The target is a transposase from Pseudomonadota, and the chain shown may be only one domain of it. Transposases catalyze the movement of DNA segments within genomes.

Target sequence: MKVTTIGIDLAKNVFQLHGVNAQGKIVLKKQLRREAMLMFFVNLPPCCIGMEACGCSHYWARKLRSLGHDVKLMAPQFVKPYVKTNKNDEADAEAICEAVMRPNMRFVPVKTEEQQSILAQGLRIKLIVN

The binder is a 73-residue minibinder, built largely from three helices.

Starting binder: DLEDLREMIEVLIEMIRIYLAMLRNPGRYANFFGDDDDDYSDEERFRRSLRRARRAIRKIARRVIRFIRRLLQ

Predicted complex (target, then binder):
């Protein structure tokens, strides 16, 4: 009944959530628009949240951590083996949820806003100089 | 820890902005949280969404206030 782990697939317009309880039973399957993310998670008891490390995932990791959740990012290549035969947002979210629970999974450190800004400015300078 | 406070304040501001947008456009936000409850009309779903959004804002506002009070001690 009580969700303990959620895998989130960060699509463009709709985020897919797949959540399981302590027994591994599915207790949450939901699509959220971007605008509903923070309000949904502030009311949710603290849980483990998995996402693939990608462009916007660091932002969400920081915000969800500020709400009290244990957020872990994974490089896409480590999530890929958990994706079942059918490609869709629900399967991707389920794979993320399964992968984040693995005992020896390698996690990507969450970048601060300052670290992301420095990287973006460095890319801009590189483009200008070239 | 000042970084945690800043993150929470940014969350609070964003939630308030979204709440005001919901008030301006009920139709767009009728099923804001994506609930699969067929028992409710769109108007009722909107009112539930609005109530849930207010609850979220109050919760984060209380956390921010509590955090600031600890810093002042």
């Amino acid at each position: 009944m009580k969700v303990t782990t959620i895998g989130i697939d960060l699509a463009k317009n709709v985020f897919q959530l797949h959540g399981v309880n302590a027994q591994g039973k599915i207790v949450l399957k939901k699509q959220l628009r971007r605008e509903a993310m923070l309000m949904f998670f502030v009311n949710l008891p603290p849980c483990c949240i998995g996402m693939e490390a990608c462009g916007c995932s660091h932002y969400w990791a920081r915000k969800l951590r500020s709400l009290g959740h244990d957020v872990k990012l994974m490089a896409p290549q480590f999530v890929k083996p958990y994706v079942k035969t059918n490609k869709n947002d629900e399967a991707d979210a389920e794979a993320i949820c399964e992968a984040v629970m693995r005992p020896n999974m390698r996690f990507v450190p969450v970048k601060t806003e300052e670290q992301q800004s420095i990287l973006a400015q460095g890319l801009r300078i590189k483009l200008i100089v070239n | 820890d000042l970084e945690d406070l800043r993150e929470m304040i940014e969350v609070l501001i964003e939630m308030i902005r979204i709440y005001l947008a919901m008030l301006r456009n009920p139709g767009r936000y009728a099923n804001f949280f994506g609930d699969d409850d067929d028992d409710y009309s769109d108007e009722e779903r909107f009112r539930r969404s609005l109530r849930r959004a207010r609850r979220a804002i109050r919760k984060i506002a209380r956390r921010v206030i509590r955090f600031i009070r600890r810093l002042l001690q």

Structures and rankings alike come from computational prediction; nothing here has been measured. The site on the target combines a strand, Lys30 to Arg33, with helical residues running from Glu35 to Asn43 and from Arg62 to Leu67. It is therefore partly greasy (Leu38, Met39, Phe40, Val42) and partly basic (Lys30, Arg33, Arg62, Lys63). In the starting model, binder helix 1 places Glu7 and Glu10 near the basic residues and Val11, Met15 and Ile18 over the greasy ones. The loop after helix 2 lays Phe32 and Phe33 against the strand and Met39, and helix 3 adds Ala53, Ala56 and Lys59.

The first candidate carries F32I/S41T, both in the loop between helices 2 and 3. Seemingly, its predicted affinity for the target is higher than that of the starting design, and it becomes the parent sequence. Phe32 packs on the target's Arg33, Glu35, Ala36 and Met39. Ile32 keeps only Arg33 and Ala36 but gains a backbone-to-backbone hydrogen bond with Arg33, which may offset the lost packing and the lost hydrogen bond from binder Tyr29 to Glu35. Residue 41 touches nothing steadily in either model, though its share is not isolated.

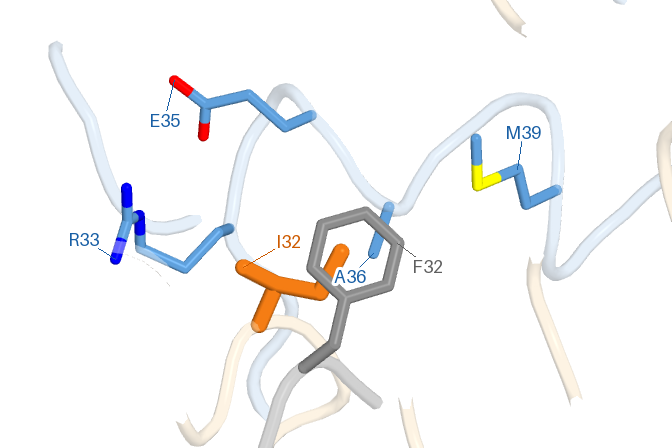
Close-up of F32I, with the old side chain in gray, the new one in orange and target residues Arg33, Glu35, Ala36 and Met39 in blue. In every panel, a dashed line is a polar contact in that particular model; the text follows the consensus of the predictions, so the two can differ.

The next candidate combines E7Y/M15W/I18Y, all on helix 1. It is best thought of as a large downgrade to predicted binding, and the parent sequence stands. In the parent, Glu7 forms salt bridges with the target's Arg62 and Lys63, Met15 packs on Leu38, Met39 and Val42, and Ile18 packs on Glu35 and Met39. The variant has no reliably modeled pose, so its new contacts cannot be read. Three bulky aromatics may simply be too much for this face, and one of them also removes a useful charge.

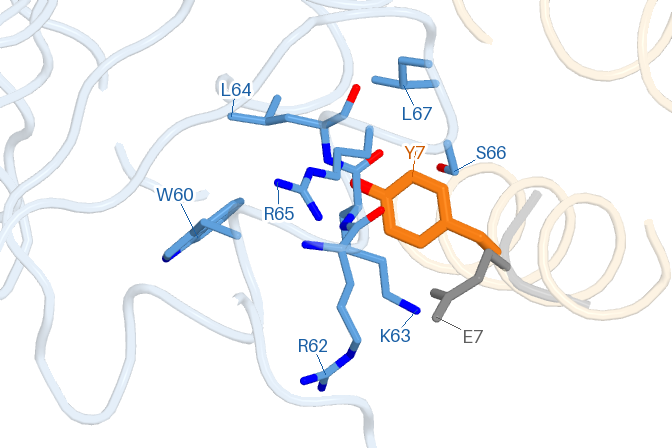
Close-up of E7Y, laid onto the earlier design's pose, near target residues Arg62, Lys63 and Ser66.

E7Q/A56Q changes one residue on helix 1 and one on helix 3. The variant's engagement with the target likely fades, and the parent sequence is retained. Gln7 replaces the salt bridges with a hydrogen bond to Lys63 and packing on Ser66. Gln56 extends the contact of Ala56 with Met39 to Val42 and Asn43, and its side chain hydrogen-bonds to the backbone of Met39. The added contacts do not rescue the pair, perhaps because neutral Gln7 cannot match the charge of Glu7.

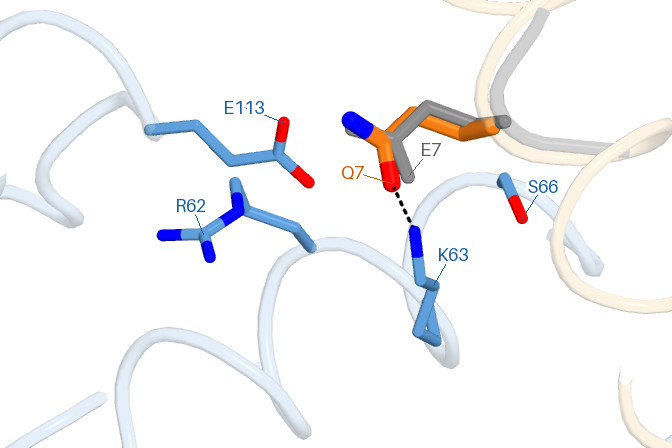
Close-up of E7Q, with target residues Arg62, Lys63, Ser66 and Glu113.

I18V/R28E/I32W spans helix 1, helix 2 and the following loop. With these substitutions in place, the binder appears to underperform the parent sequence by a wide margin in the predictions, so none is kept. Val18 preserves the contacts of Ile18 with Glu35 and Met39. Glu28 gains a salt bridge with the target's Arg33 but gives up the backbone hydrogen bond that Arg28 makes to it. Trp32 packs on Arg33 and Glu35, losing Ala36 and the backbone pairing. A plausible reading is that bulky Trp32 disturbs the strand contact, but the three effects are not separated.

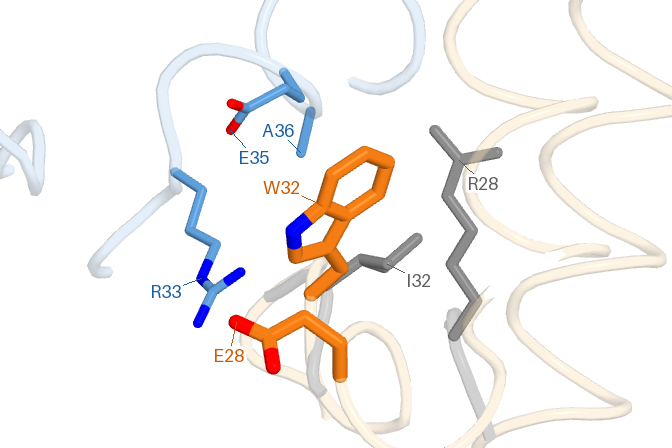
Close-up of I32W and R28E, with target residues Arg33, Glu35 and Ala36.

R28E/Y29A/F33Y alters the end of helix 2 and the loop beyond it. The modeled complex suggests that the set greatly loosens binding to the target, and the parent sequence is unchanged. Glu28 again trades its backbone hydrogen bond for a salt bridge with Arg33. Tyr29 packs on Glu35, whereas Ala29 reaches nothing. Tyr33 keeps the backbone hydrogen bond to Lys30 and packs on Ala36 and Phe40, but loses Met39. The missing aromatic ring at position 29 probably contributes.

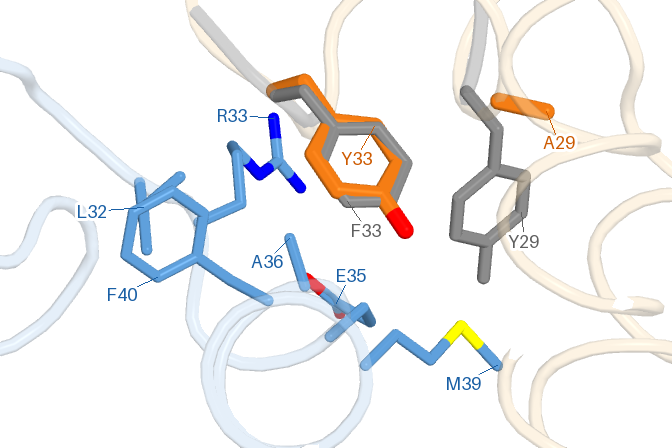
Close-up of F33Y and Y29A, with target residues Glu35, Ala36, Met39 and Phe40 among those drawn.

V11W/F33Q/I60W touches helix 1, the loop and helix 3. Seemingly, the variant's predicted affinity is far lower than the parent's, and the substitutions are dropped. Val11 packs on the target's Leu38 and Lys63, Phe33 on Ala36 and Met39, and Ile60 lies only at the edge of Val42 and Leu67. No trustworthy pose emerges for the variant. Polar Gln33 is a likely poor match for greasy Met39, though the two added Trp residues may matter as much.

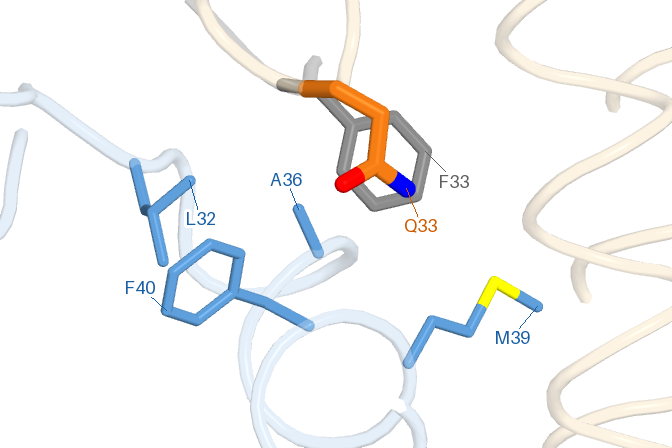
Close-up of F33Q, with target residues Leu32, Ala36, Met39 and Phe40.

F33H/K59R pairs the same loop position with one on helix 3. It can be considered a downgrade to predicted binding, and the parent sequence remains. His33 holds the backbone hydrogen bond to Lys30 and the packing on Ala36 but loses Met39. Arg59 still packs on Val42 and exchanges packing on Asn43 for a hydrogen bond. The more polar ring of His33 probably suits the greasy surface less well than Phe33.

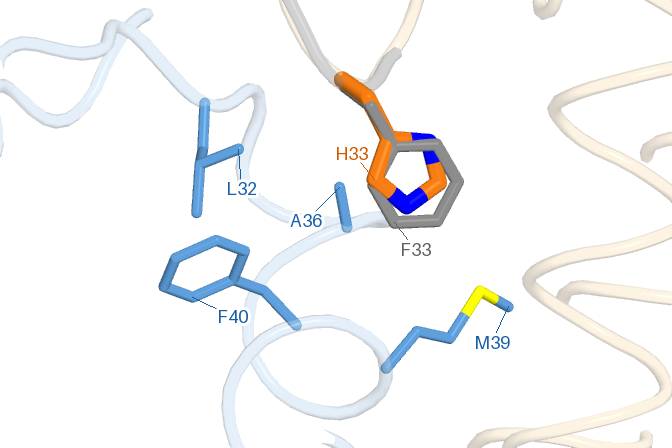
Close-up of F33H, with target residues Leu32, Ala36, Met39 and Phe40.

E14Q/D35G affects helix 1 and the loop. The variant's engagement with the target likely fades sharply, and the parent sequence carries on. Glu14 packs on the target's Leu38, which Gln14 only grazes. Asp35 forms a salt bridge with Lys30, which Gly35, having no side chain, cannot make. That lost charge pair is a reasonable explanation, although the substitutions are not tested apart.

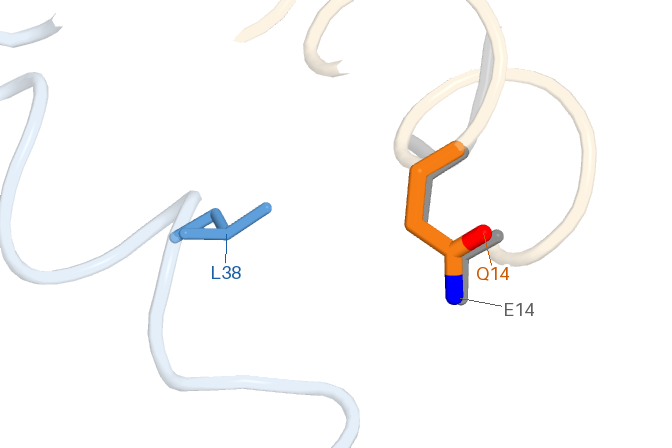
Close-up of E14Q beside target residue Leu38.

E10W/F33I/R52M covers helix 1, the loop and helix 3. With the three in place, the binder appears to underperform the parent sequence, as predicted, and they are not adopted. Trp10 packs on Lys63 but loses the salt bridge of Glu10. Ile33 gives up the backbone hydrogen bond to Lys30 and merely skims its neighbors. Met52 gains packing on Met39, Phe40 and Asn43, where Arg52 sits close to like-charged Lys30. These gains may not repay the losses at positions 10 and 33.

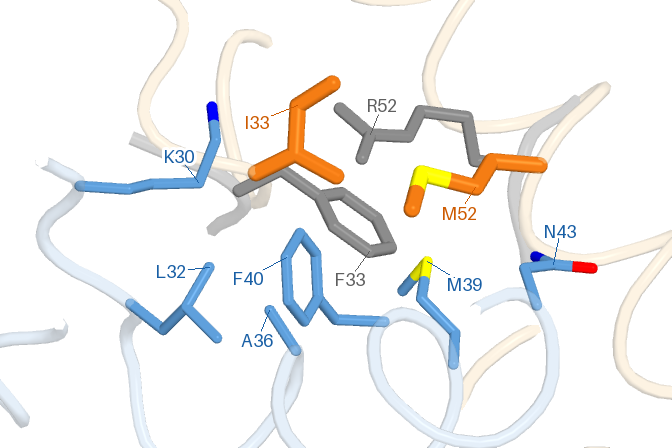
Close-up of F33I and R52M, with target residues Lys30, Met39, Phe40 and Asn43 among those drawn.

D4T/R28G/G34M modifies helix 1, helix 2 and the loop. The modeled complex suggests that the combination tightens binding to the target, and it becomes the new parent sequence. Thr4 just grazes Ser66, where Asp4 touches nothing. Gly28 retains the backbone hydrogen bond to Arg33 while removing a like charge near it. Met34 packs on Val14, Gln31, Leu32 and Arg33, whereas Gly34 only brushes Lys30 and Gln31. The new greasy contact may account for much of the gain, but no variant isolates it.

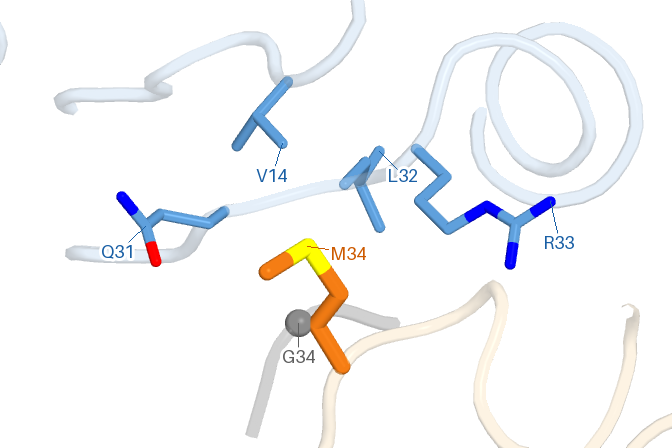
Close-up of G34M, with target residues Val14, Gln31, Leu32 and Arg33.

L2V/F33L/M34K changes helix 1 and two adjacent loop residues. Seemingly, the variant's predicted affinity is lower than the parent's, and the parent sequence is kept. Residue 2 makes no steady contact before or after. Leu33 still packs on Ala36 and Met39 but loses Phe40 and the backbone hydrogen bond to Lys30. Lys34 sheds the packing of Met34 and only grazes Lys30, whose like charge probably makes it a poor neighbor.

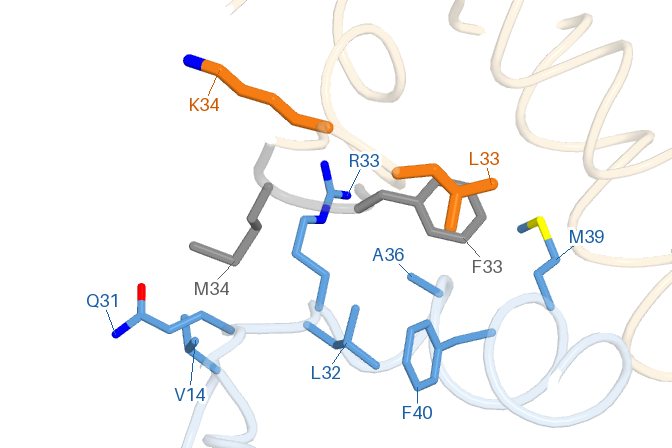
Close-up of F33L and M34K, with target residues Val14, Leu32, Met39 and Phe40 among those drawn.

E7K/I18A/A56E places two substitutions on helix 1 and one on helix 3. It amounts to a large downgrade in predicted binding, and the parent sequence stays. The parent's salt bridges from Glu7 and its packing from Ile18 and Ala56 on Met39 have no readable replacement, because the variant's pose is unreliable. Lys7 would bring positive charge toward Arg62 and Lys63, a likely source of repulsion.

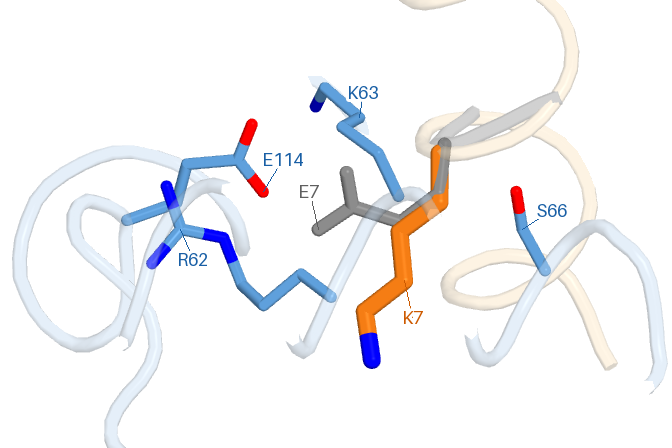
Close-up of E7K, laid onto the earlier design's pose, with target residues Arg62, Lys63, Ser66 and Glu114.

E7Y/R55H involves helix 1 and helix 3. The variant's engagement with the target likely fades severely, leaving the parent sequence in place. Tyr7 still packs on Arg62, but both salt bridges are gone. Residue 55 has no steady contact in either model. The lost charge at position 7 is thus the most visible explanation, without being proven the sole cause.

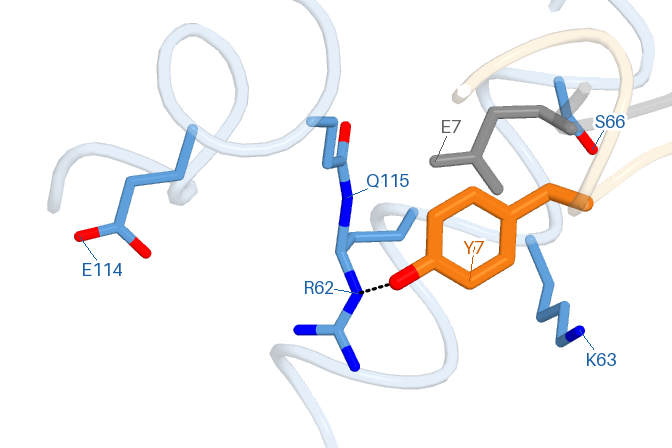
Close-up of E7Y, with target residues Arg62, Lys63, Ser66, Glu114 and Gln115.

V11A/I32F/V64I alters helix 1, the loop and helix 3. With these in place, the binder appears to underperform the parent sequence heavily in the predictions, and all three are set aside. Ala11 keeps Leu38 but loses Lys63. Phe32 gains Met39 yet loses Arg33 and the backbone pairing with it; the neighboring Phe33 also loses its backbone hydrogen bond to Lys30. Residue 64 is without steady contact throughout. The larger ring at position 32 may disrupt the loop's fit to the strand.

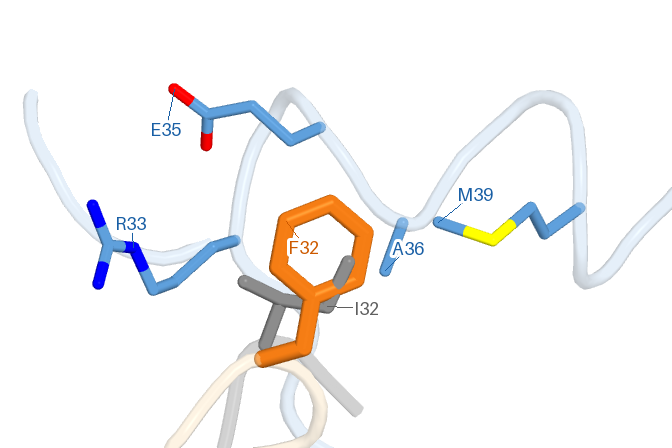
Close-up of I32F, with target residues Arg33, Glu35, Ala36 and Met39.

I18N/N31R/F33I joins a helix 1 position to two in the loop. The modeled complex suggests that the set greatly loosens binding to the target, so the parent sequence persists. Asn18 hydrogen-bonds through its side chain to the backbone of Glu35 but loses Met39. Arg31, like Asn31, only skims Arg33. Ile33 loses Ala36, Phe40 and the backbone hydrogen bond to Lys30, and the salt bridge from Asp35 to Lys30 disappears as well. Polar Asn18 is probably a poor substitute for Ile18 beside Met39.

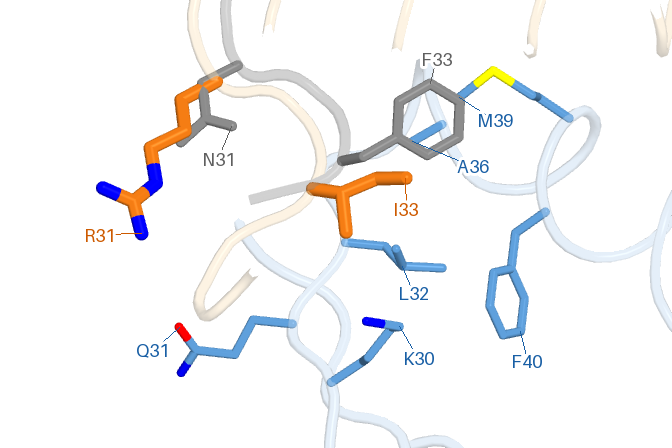
Close-up of F33I and N31R, with target residues Lys30, Ala36, Met39 and Phe40 among those drawn.

V11S/F46Y pairs helix 1 with helix 3. Seemingly, the variant's predicted affinity is lower than the parent's, and the parent sequence is not replaced. Ser11 only grazes Leu38, Lys63 and Ser66, where Val11 packs firmly on the first two. Residue 46 has no steady contact in either model. The smaller, polar side chain of Ser11 likely covers Leu38 less well.

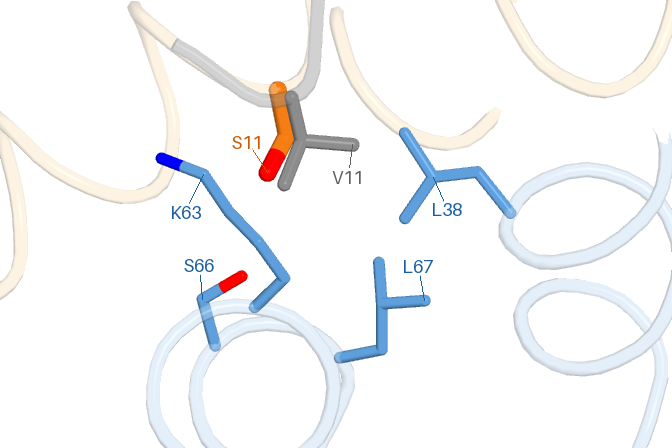
Close-up of V11S, with target residues Leu38, Lys63, Ser66 and Leu67.

The best design overall is therefore the parent sequence set by D4T/R28G/G34M, which also carries F32I/S41T and is predicted to bind better than the starting design.

Final binder: DLETLREMIEVLIEMIRIYLAMLRNPGGYANIFMDDDDDYTDEERFRRSLRRARRAIRKIARRVIRFIRRLLQ

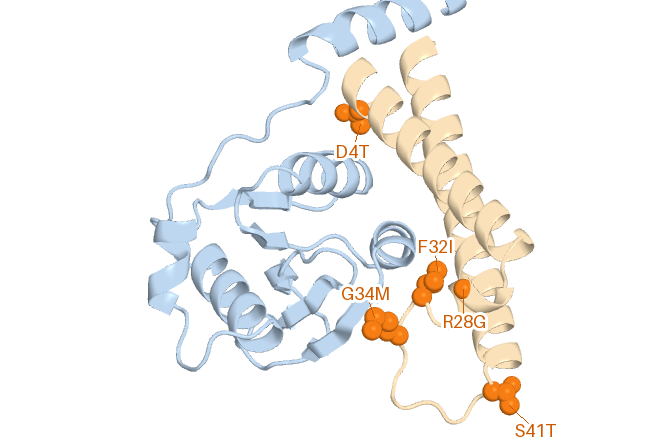
The whole final complex, with the target in pale blue, the binder in pale orange and the side chains that differ from the start as orange spheres.

The predictions favor a binder that matches the two characters of this site. Toward Arg62 and Lys63, helix 1 needs acid: Glu7 outranks every set containing Tyr, Gln or Lys in its place, and Glu10 offers a similar charge pair. Toward Leu38 and Met39, it needs compact greasy side chains at positions 11 and 18, with Met15 between them; polar or oversized replacements there appear only in lower-ranked sets. Even the conservative I18V does, although its contacts are intact and its companions may be to blame.

In the loop, Phe33 is the steadiest lesson, since every set replacing it, with Tyr, Gln, His, Ile or Leu, ranks lower. Ile32 pairs with the backbone of Arg33, and both larger aromatics tried there coincide with losses. Met34 suits the greasy edge of the strand better than Lys34 appears to, and Asp35 is worth keeping for Lys30. At position 28, the backbone hydrogen bond to Arg33 seems to matter more than a side chain, as Gly28 is tolerated and Glu28 is not favored. What to avoid is positive charge near the basic residues, polar groups over Met39, and bulk where the loop meets the strand. Because almost all of these substitutions were tested in company, each remains a guide rather than a proven rule.